# Reshaping a minibinder against a bacterial DNA methyltransferase

The target is a bacterial DNA methyltransferase, or possibly one domain of it.

Target sequence: MRGAKESKTKRARNLRSASTDAEGTLWYRLRARRLNGYKFVRQEPIGPYTVDFICREQRLVIEVDGGQHADSQPDAIRDKWLVDHNYRVLRFWNNDVTSNLVGVLETILTTLAEAPPHPDR

Starting binder, 71 residues: MSLAELIKEFLVEKAKTKNEAMDIIGEFLDAIEKEGKEKGLSEEEIERRGDILHVIFMKALRDFIEYLEKQ

Backbone model:
């Protein structure tokens, strides 16, 4: 019985460490226009939300998730709001970033190469 | 004291959150890249220096997050 409580605490710590590793790894590749000259910023407020990374000129939001199975409703509501306001959203799991960074970056670059949604702002 | 430990101690002094610590790390990387450009280093050399320092910065960041969790 007490092992379950300790396992939950260990799992939470592991998830936070994995989130830190993934966010830091991806940011290092996005910062300072290192990815084909596109400007990304971290932790940017967009409407009622704060997004992990955004390239405003391409209206591309990037979210790195900690691997928890969330009810998809909060993410779906957030994503719908962003799409309704002419943003594109890419979501990656922490371990996708740390274990397949090349694939993550290829997906981002492919999306950036497409024409952005028409901005109204 | 290792470089990572020194940087972690700086983060403890100057940051309250992970996001603030990541901002500080970004400022360090920006300054290092700017210095390299001013010295006329090639893009390859600037990138190599950043790669090395990023490993150290990530260790400091992980240690800082662990410190926050114990507070």
């Amino acid at each position: 019985m007490r092992g379950a409580k300790e396992s939950k605490t260990k799992r939470a710590r592991n998830l936070r460490s994995a989130s830190t590793d993934a966010e830091g790894t991806l940011w290092y590749r996005l910062r300072a226009r290192r990815l084909n000259g596109y400007k990304f910023v971290r932790q940017e407020p967009i409407g009622p939300y704060t997004v992990d990374f955004i390239c405003r000129e391409q209206r591309l939001v990037i979210e790195v998730d900690g691997g928890q199975h969330a009810d998809s409703q909060p993410d779906a509501i957030r994503d719908k709001w962003l799409v309704d306001h002419n943003y594109r959203v890419l979501r990656f799991w922490n371990n996708d970033v740390t274990s397949n960074l090349v694939g993550v970056l290829e997906t981002i670059l492919t999306t950036l190469a497409e024409a952005p949604p028409h901005p109204d702002r | 004291m290792s470089l990572a430990e020194l940087i972690k101690e700086f983060l403890v002094e100057k940051a309250k959150t992970k996001n603030e610590a990541m901002d500080i790390i970004g400022e360090f990387l920006d300054a290092i890249e700017k210095e390299g450009k001013e010295k006329g280093l090639s893009e390859e050399e600037i990138e190599r220096r950043g790669d090395i320092l990023h490993v150290i910065f990530m260790k400091a960041l992980r240690d800082f997050i662990e410190y926050l969790e114990k507070q």

The target's site is mostly helical, running from R13 to Y28, with R31 and R34 in loops and R42 and Q43 on a strand. Alongside its many arginines, it offers aromatic W27 and Y28, acidic D21 and E23, and small T20 and G24. The binder meets it with helices 2 and 3.

All structures and outcomes here come from computational prediction rather than measurement. Each candidate is made from, and compared with, the incumbent, the best design so far.

## D30->E and G50->L

Do D30->E and G50->L affect how the binder binds?

Result: They seem to, as predicted binding weakens greatly. In the incumbent, D30 on helix 2 forms a salt bridge with target R31, and the backbone of G50 on helix 3 hydrogen-bonds to target Y28. The candidate cannot be placed reliably on the target. Leucine may crowd the tyrosine, but neither change is isolated.

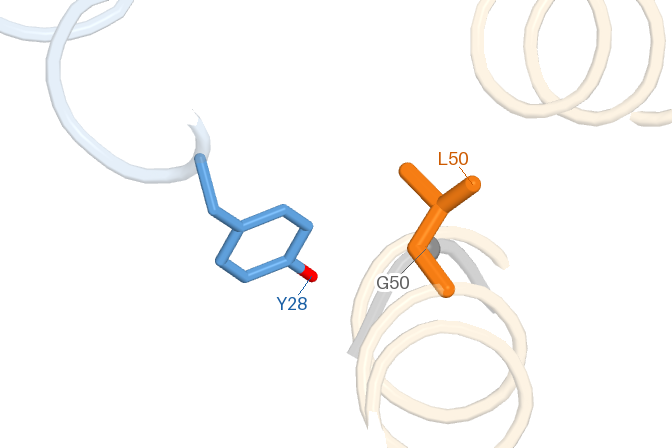
G50->L beside target Y28, with the old residue gray, the new one orange and the target blue. Throughout, dashed lines are the polar contacts of just the one model drawn; the text goes by what most predictions agree on, which may be fewer bonds.

## H54->R

Does H54->R leave affinity intact?

Result: No, predicted affinity drops. This helix 3 position still rests against target Y28, but arginine brings positive charge near target R29 and R34, which probably repel it. Several contacts shift elsewhere, and binder E33 loses its salt bridge to target R31.

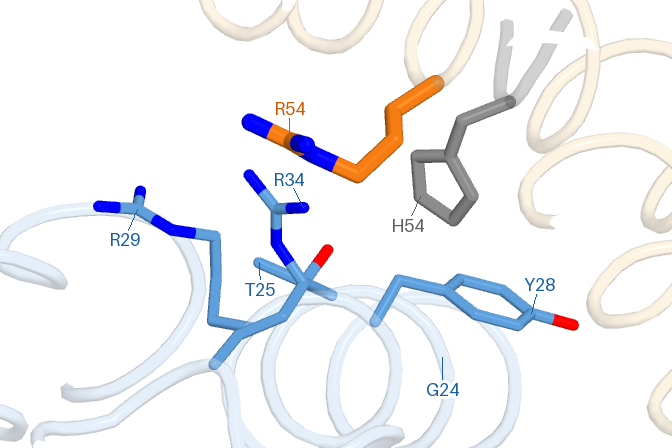
H54->R with target G24, T25, Y28, R29 and R34.

## E69->D

Is E69->D a gain or a loss for binding?

Result: A predicted gain. Both acids, late in helix 3, lie against target R16 and pair with its charge. The shorter aspartate may sacrifice less freedom in doing so, though the contacts show no difference. This candidate becomes the incumbent.

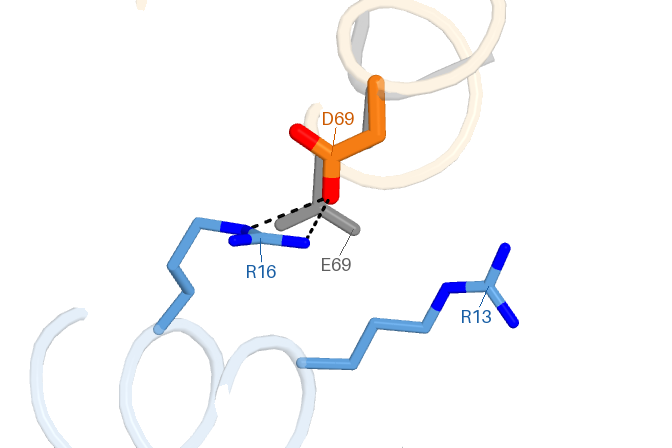
E69->D with target R13 and R16.

## L53->Y

Before it goes on an order sheet, does L53->Y hurt binding?

Result: Yes, modelled binding suffers. Neither leucine nor tyrosine at this helix 3 position touches the target consistently, so the contacts leave the loss unexplained.

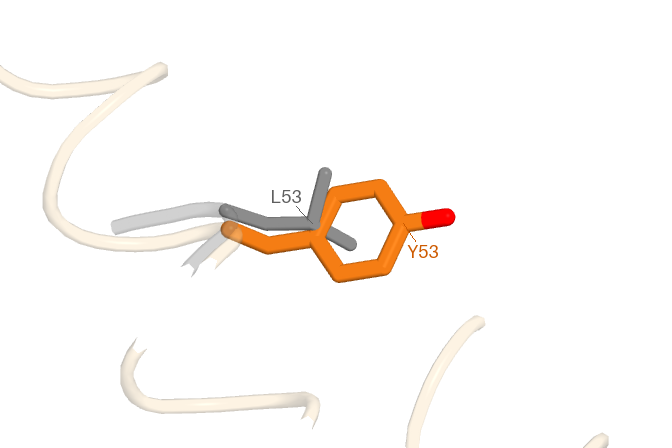
L53->Y, with no target residue near enough to draw.

## M22->P and G50->I

Do M22->P and G50->I alter binding?

Result: Apparently so, with binding predicted to be far weaker. The incumbent's M22, on helix 2, nestles against target E23 and R42, while its G50 backbone bonds to target Y28. No dependable complex emerges for the candidate. Proline tends to break helices and isoleucine needs much more room than glycine, so either could be responsible.

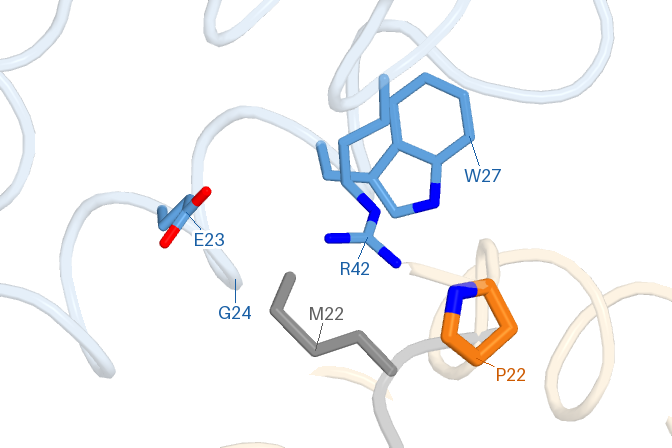
M22->P laid onto the incumbent's pose, with target E23, G24, W27 and R42.

## G50->M

Is affinity preserved with G50->M?

Result: No, computed affinity falls. The backbone hydrogen bond to target Y28 survives. Elsewhere, binder M22 gains contact with target W27 and binder G26 bonds to target R31, but that arginine loses its salt bridge with binder E33. The added bulk may nudge the helices into a poorer fit.

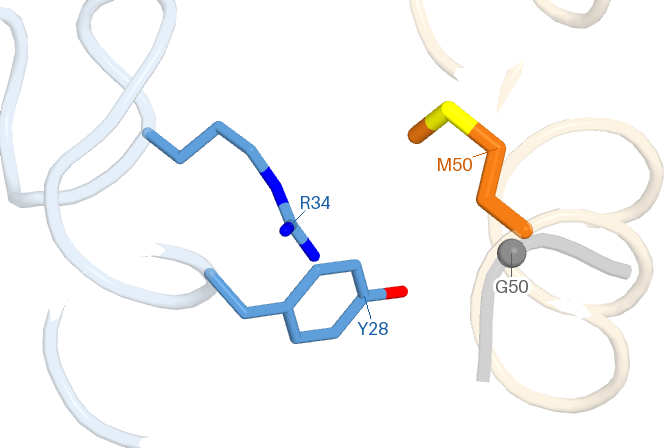
G50->M with target Y28 and R34.

## N19->T and D30->E

Would you call N19->T with D30->E a gain or a loss?

Result: A large predicted loss. On the incumbent's helix 2, N19 hydrogen-bonds to target R42 and leans on Q43, while binder D30 pairs with target R31. The candidate's position on the target is uncertain. Both changes keep their chemical class, suggesting that shape or reach matters at one or both positions.

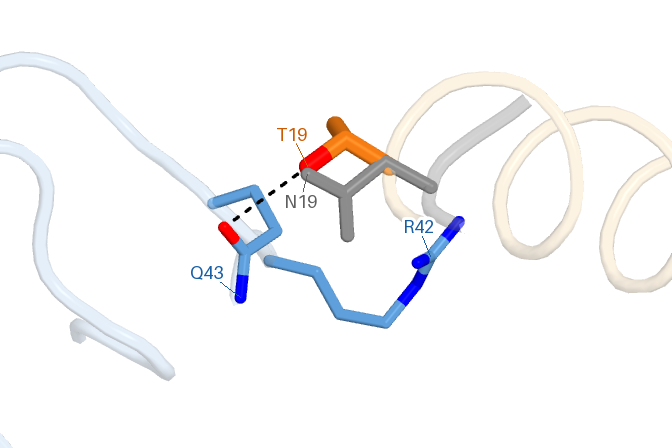
N19->T with target R42 and Q43.

## G26->D and M58->Q

Would ordering G26->D with M58->Q cost any binding?

Result: No, the pair is predicted to help. Binder G26, on helix 2, only grazes target R31. Aspartate there forms salt bridges with both R31 and R42, and also touches and hydrogen-bonds to target W27.

On helix 3, glutamine keeps methionine's contact with target G24 and adds a hydrogen bond to the backbone of target T20. An acid between two arginines and an amide beside an accessible backbone both make chemical sense, but their contributions cannot be separated. Both pass into the new incumbent.

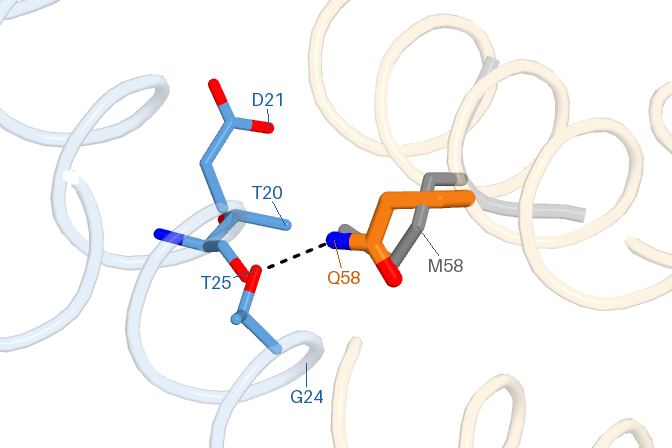
M58->Q with target T20, D21, G24 and T25.

## G50->M alongside D26 and Q58

Does G50->M affect binding in this new setting?

Result: It seems to, as modelled binding weakens again. This time position 50 loses its hold on target Y28. The bridge from binder E33 to target R31 also goes, as does the bond from binder Q58 to target T20. Every replacement of G50 fits the idea that glycine allows a close approach.

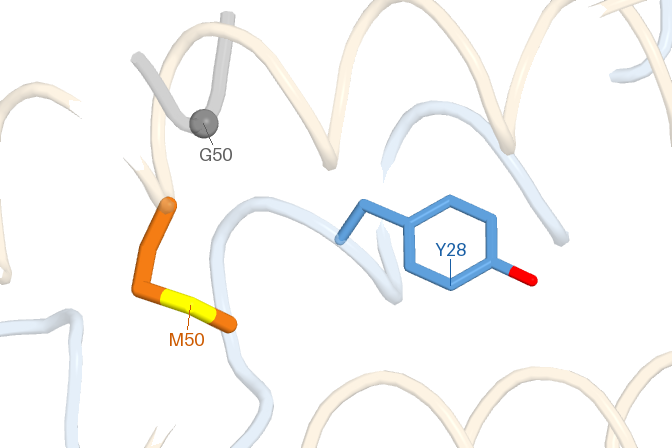
G50->M beside target Y28.

## L29->A and Q58->D

Do L29->A and Q58->D leave affinity intact?

Result: No, expected affinity drops sharply. The incumbent's L29, on helix 2, lies against target Y28 and R31, and its Q58 engages target T20 and G24. The candidate has no trustworthy bound arrangement. Alanine removes hydrophobic surface, while aspartate cannot donate glutamine's hydrogen bond and may be repelled by target D21. Either could contribute.

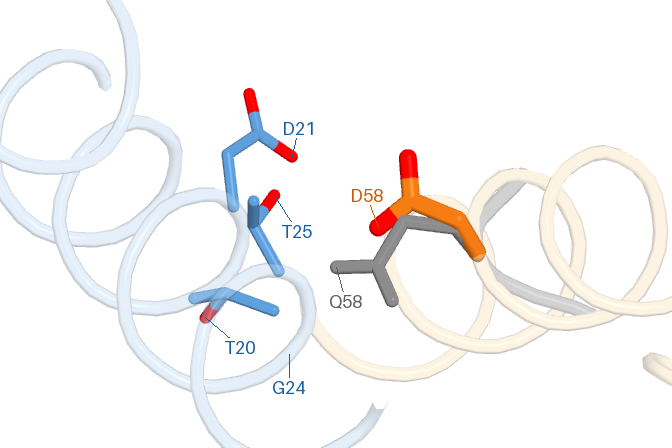
Q58->D laid onto the incumbent's pose, with target T20, D21, G24 and T25.

## I65->V and K70->A

In your view, are I65->V and K70->A together a gain or a loss?

Result: Seemingly a gain in predicted binding. Both sit on helix 3, where position 65 only brushes target T20 and position 70 makes no lasting contact, before or after. The contacts do not account for the improvement. The candidate becomes the incumbent.

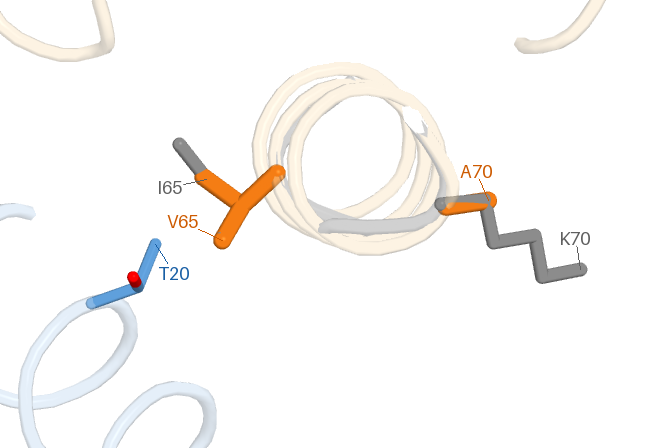
I65->V and K70->A with target T20.

## D23->Y and D26->G

Before D23->Y and D26->G are ordered, do they hurt binding?

Result: Yes, computed binding suffers badly. Both helix 2 aspartates pair with target R42 in the incumbent, and D26 also holds target R31 and W27. Without them, no convincing placement is found. Lost charge pairing is a likely cause, though tyrosine's bulk may also matter.

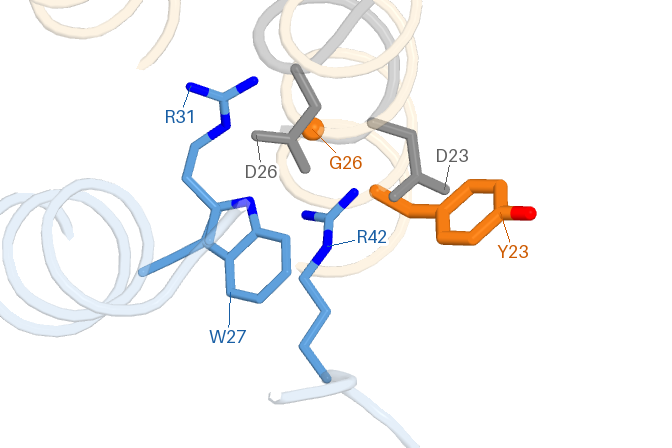
D26->G and D23->Y with target W27, R31 and R42.

## H54->L

Does H54->L make a difference to binding?

Result: It appears to, with predicted binding much weaker. Leucine still sits against target Y28, but binder Q58 loses its hydrogen bond to target T20. Since arginine also keeps the tyrosine contact and fares worse, histidine's flat, polar ring may provide a fit that neither replacement matches.

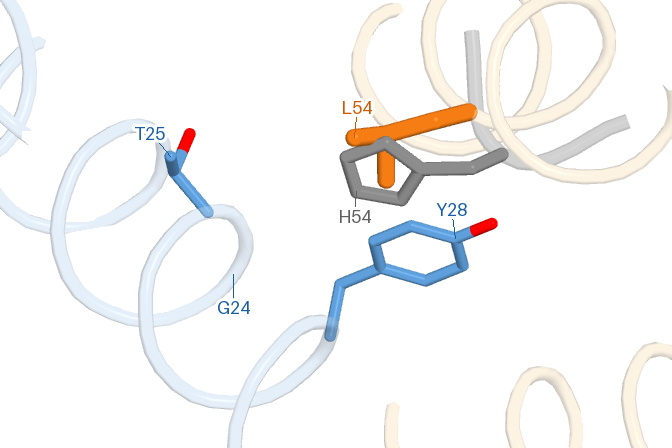
H54->L with target G24, T25 and Y28.

## K18->Y and Q58->M

Does affinity hold with K18->Y and Q58->M?

Result: No, modelled affinity drops. On helix 2, tyrosine keeps lysine's contact with target T20 but replaces the salt bridge to target E23 with a hydrogen bond. Methionine covers target T20 and G24 without glutamine's bond to the backbone. Binder N19 gains a backbone hydrogen bond to target R42, apparently too little to compensate. Neither change can be blamed alone.

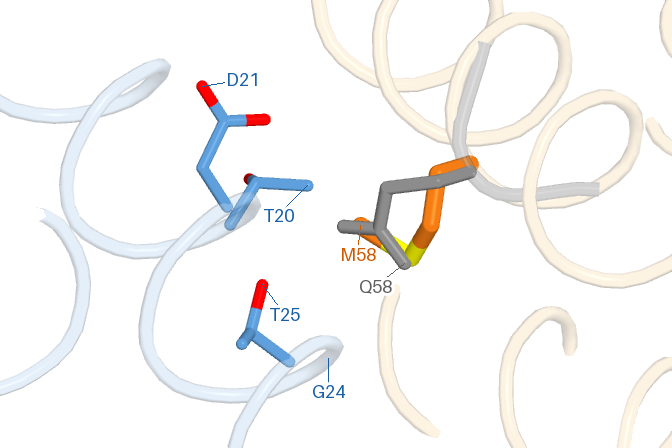
Q58->M with target T20, D21, G24 and T25.

## D23->S and D26->Q

Do D23->S and D26->Q amount to a gain or a loss?

Result: A heavy loss in expected binding. The incumbent's two aspartates share target R42, with D26 also reaching target R31, and the candidate cannot be positioned with any certainty. Serine and glutamine can still hydrogen-bond, which suggests that polarity alone does not substitute for negative charge here.

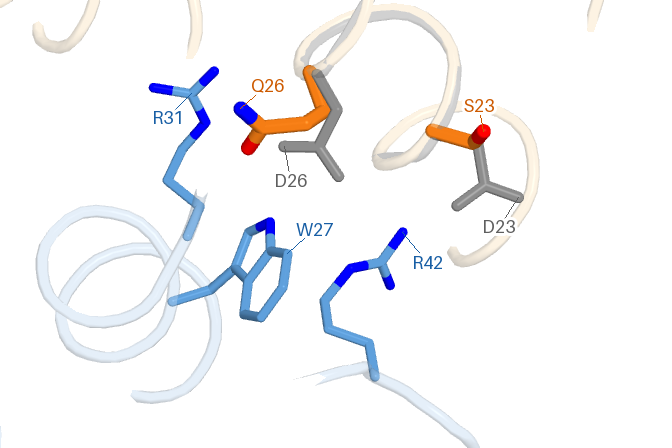
D26->Q and D23->S laid onto the incumbent's pose, with target W27, R31 and R42.

## K8->F

If K8->F goes on the order sheet, does binding suffer?

Result: No, it is predicted to be essentially neutral. Position 8 lies on helix 1, where neither side chain keeps contact with the target. The incumbent stays.

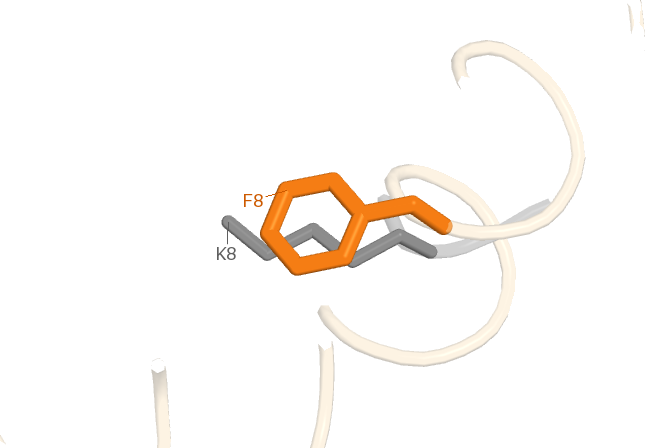
K8->F, with no target residue near enough to draw.

## The final design

The best design carries G26->D, M58->Q, I65->V, E69->D and K70->A. It is predicted to bind far better than the starting binder, and its interface is modelled with confidence.

Final sequence: MSLAELIKEFLVEKAKTKNEAMDIIDEFLDAIEKEGKEKGLSEEEIERRGDILHVIFQKALRDFVEYLDAQ

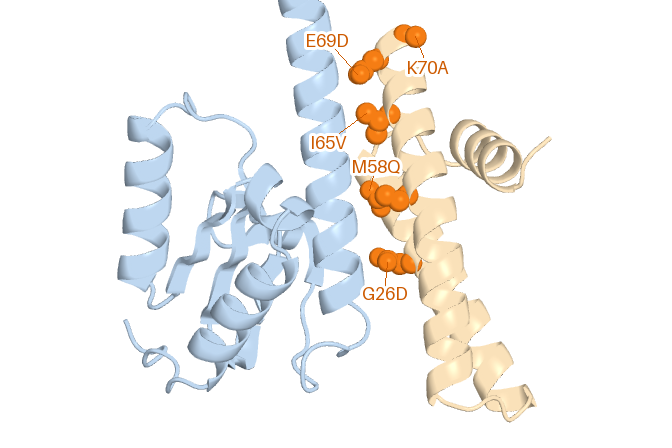
The final complex, with the target pale blue, the binder pale orange and the changed side chains as orange spheres.

## What this target wants

The predictions favor an acidic face on binder helix 2, with D23, D26, D30 and E33 meeting target R31 and R42. Around it, binder M22 and L29 supply hydrophobic packing, N19 offers an amide to target R42, and binder K18 pairs with target E23.

On helix 3, they favor tiny G50, hydrogen-bonding D51 and the H54 ring around target Y28. Binder Q58 and L61 give target T20 a hydrogen-bond donor and a hydrophobic neighbor, while binder R62 and D69 complement target D21 and R16, respectively.

They argue against bulk at binder position 50, tyrosine at 53, arginine or leucine at 54, and removing the acids at 23 and 26 together. The losses involving binder positions 18, 19, 22, 29, 30 and 58 all come from paired changes, so they justify caution rather than firm rules.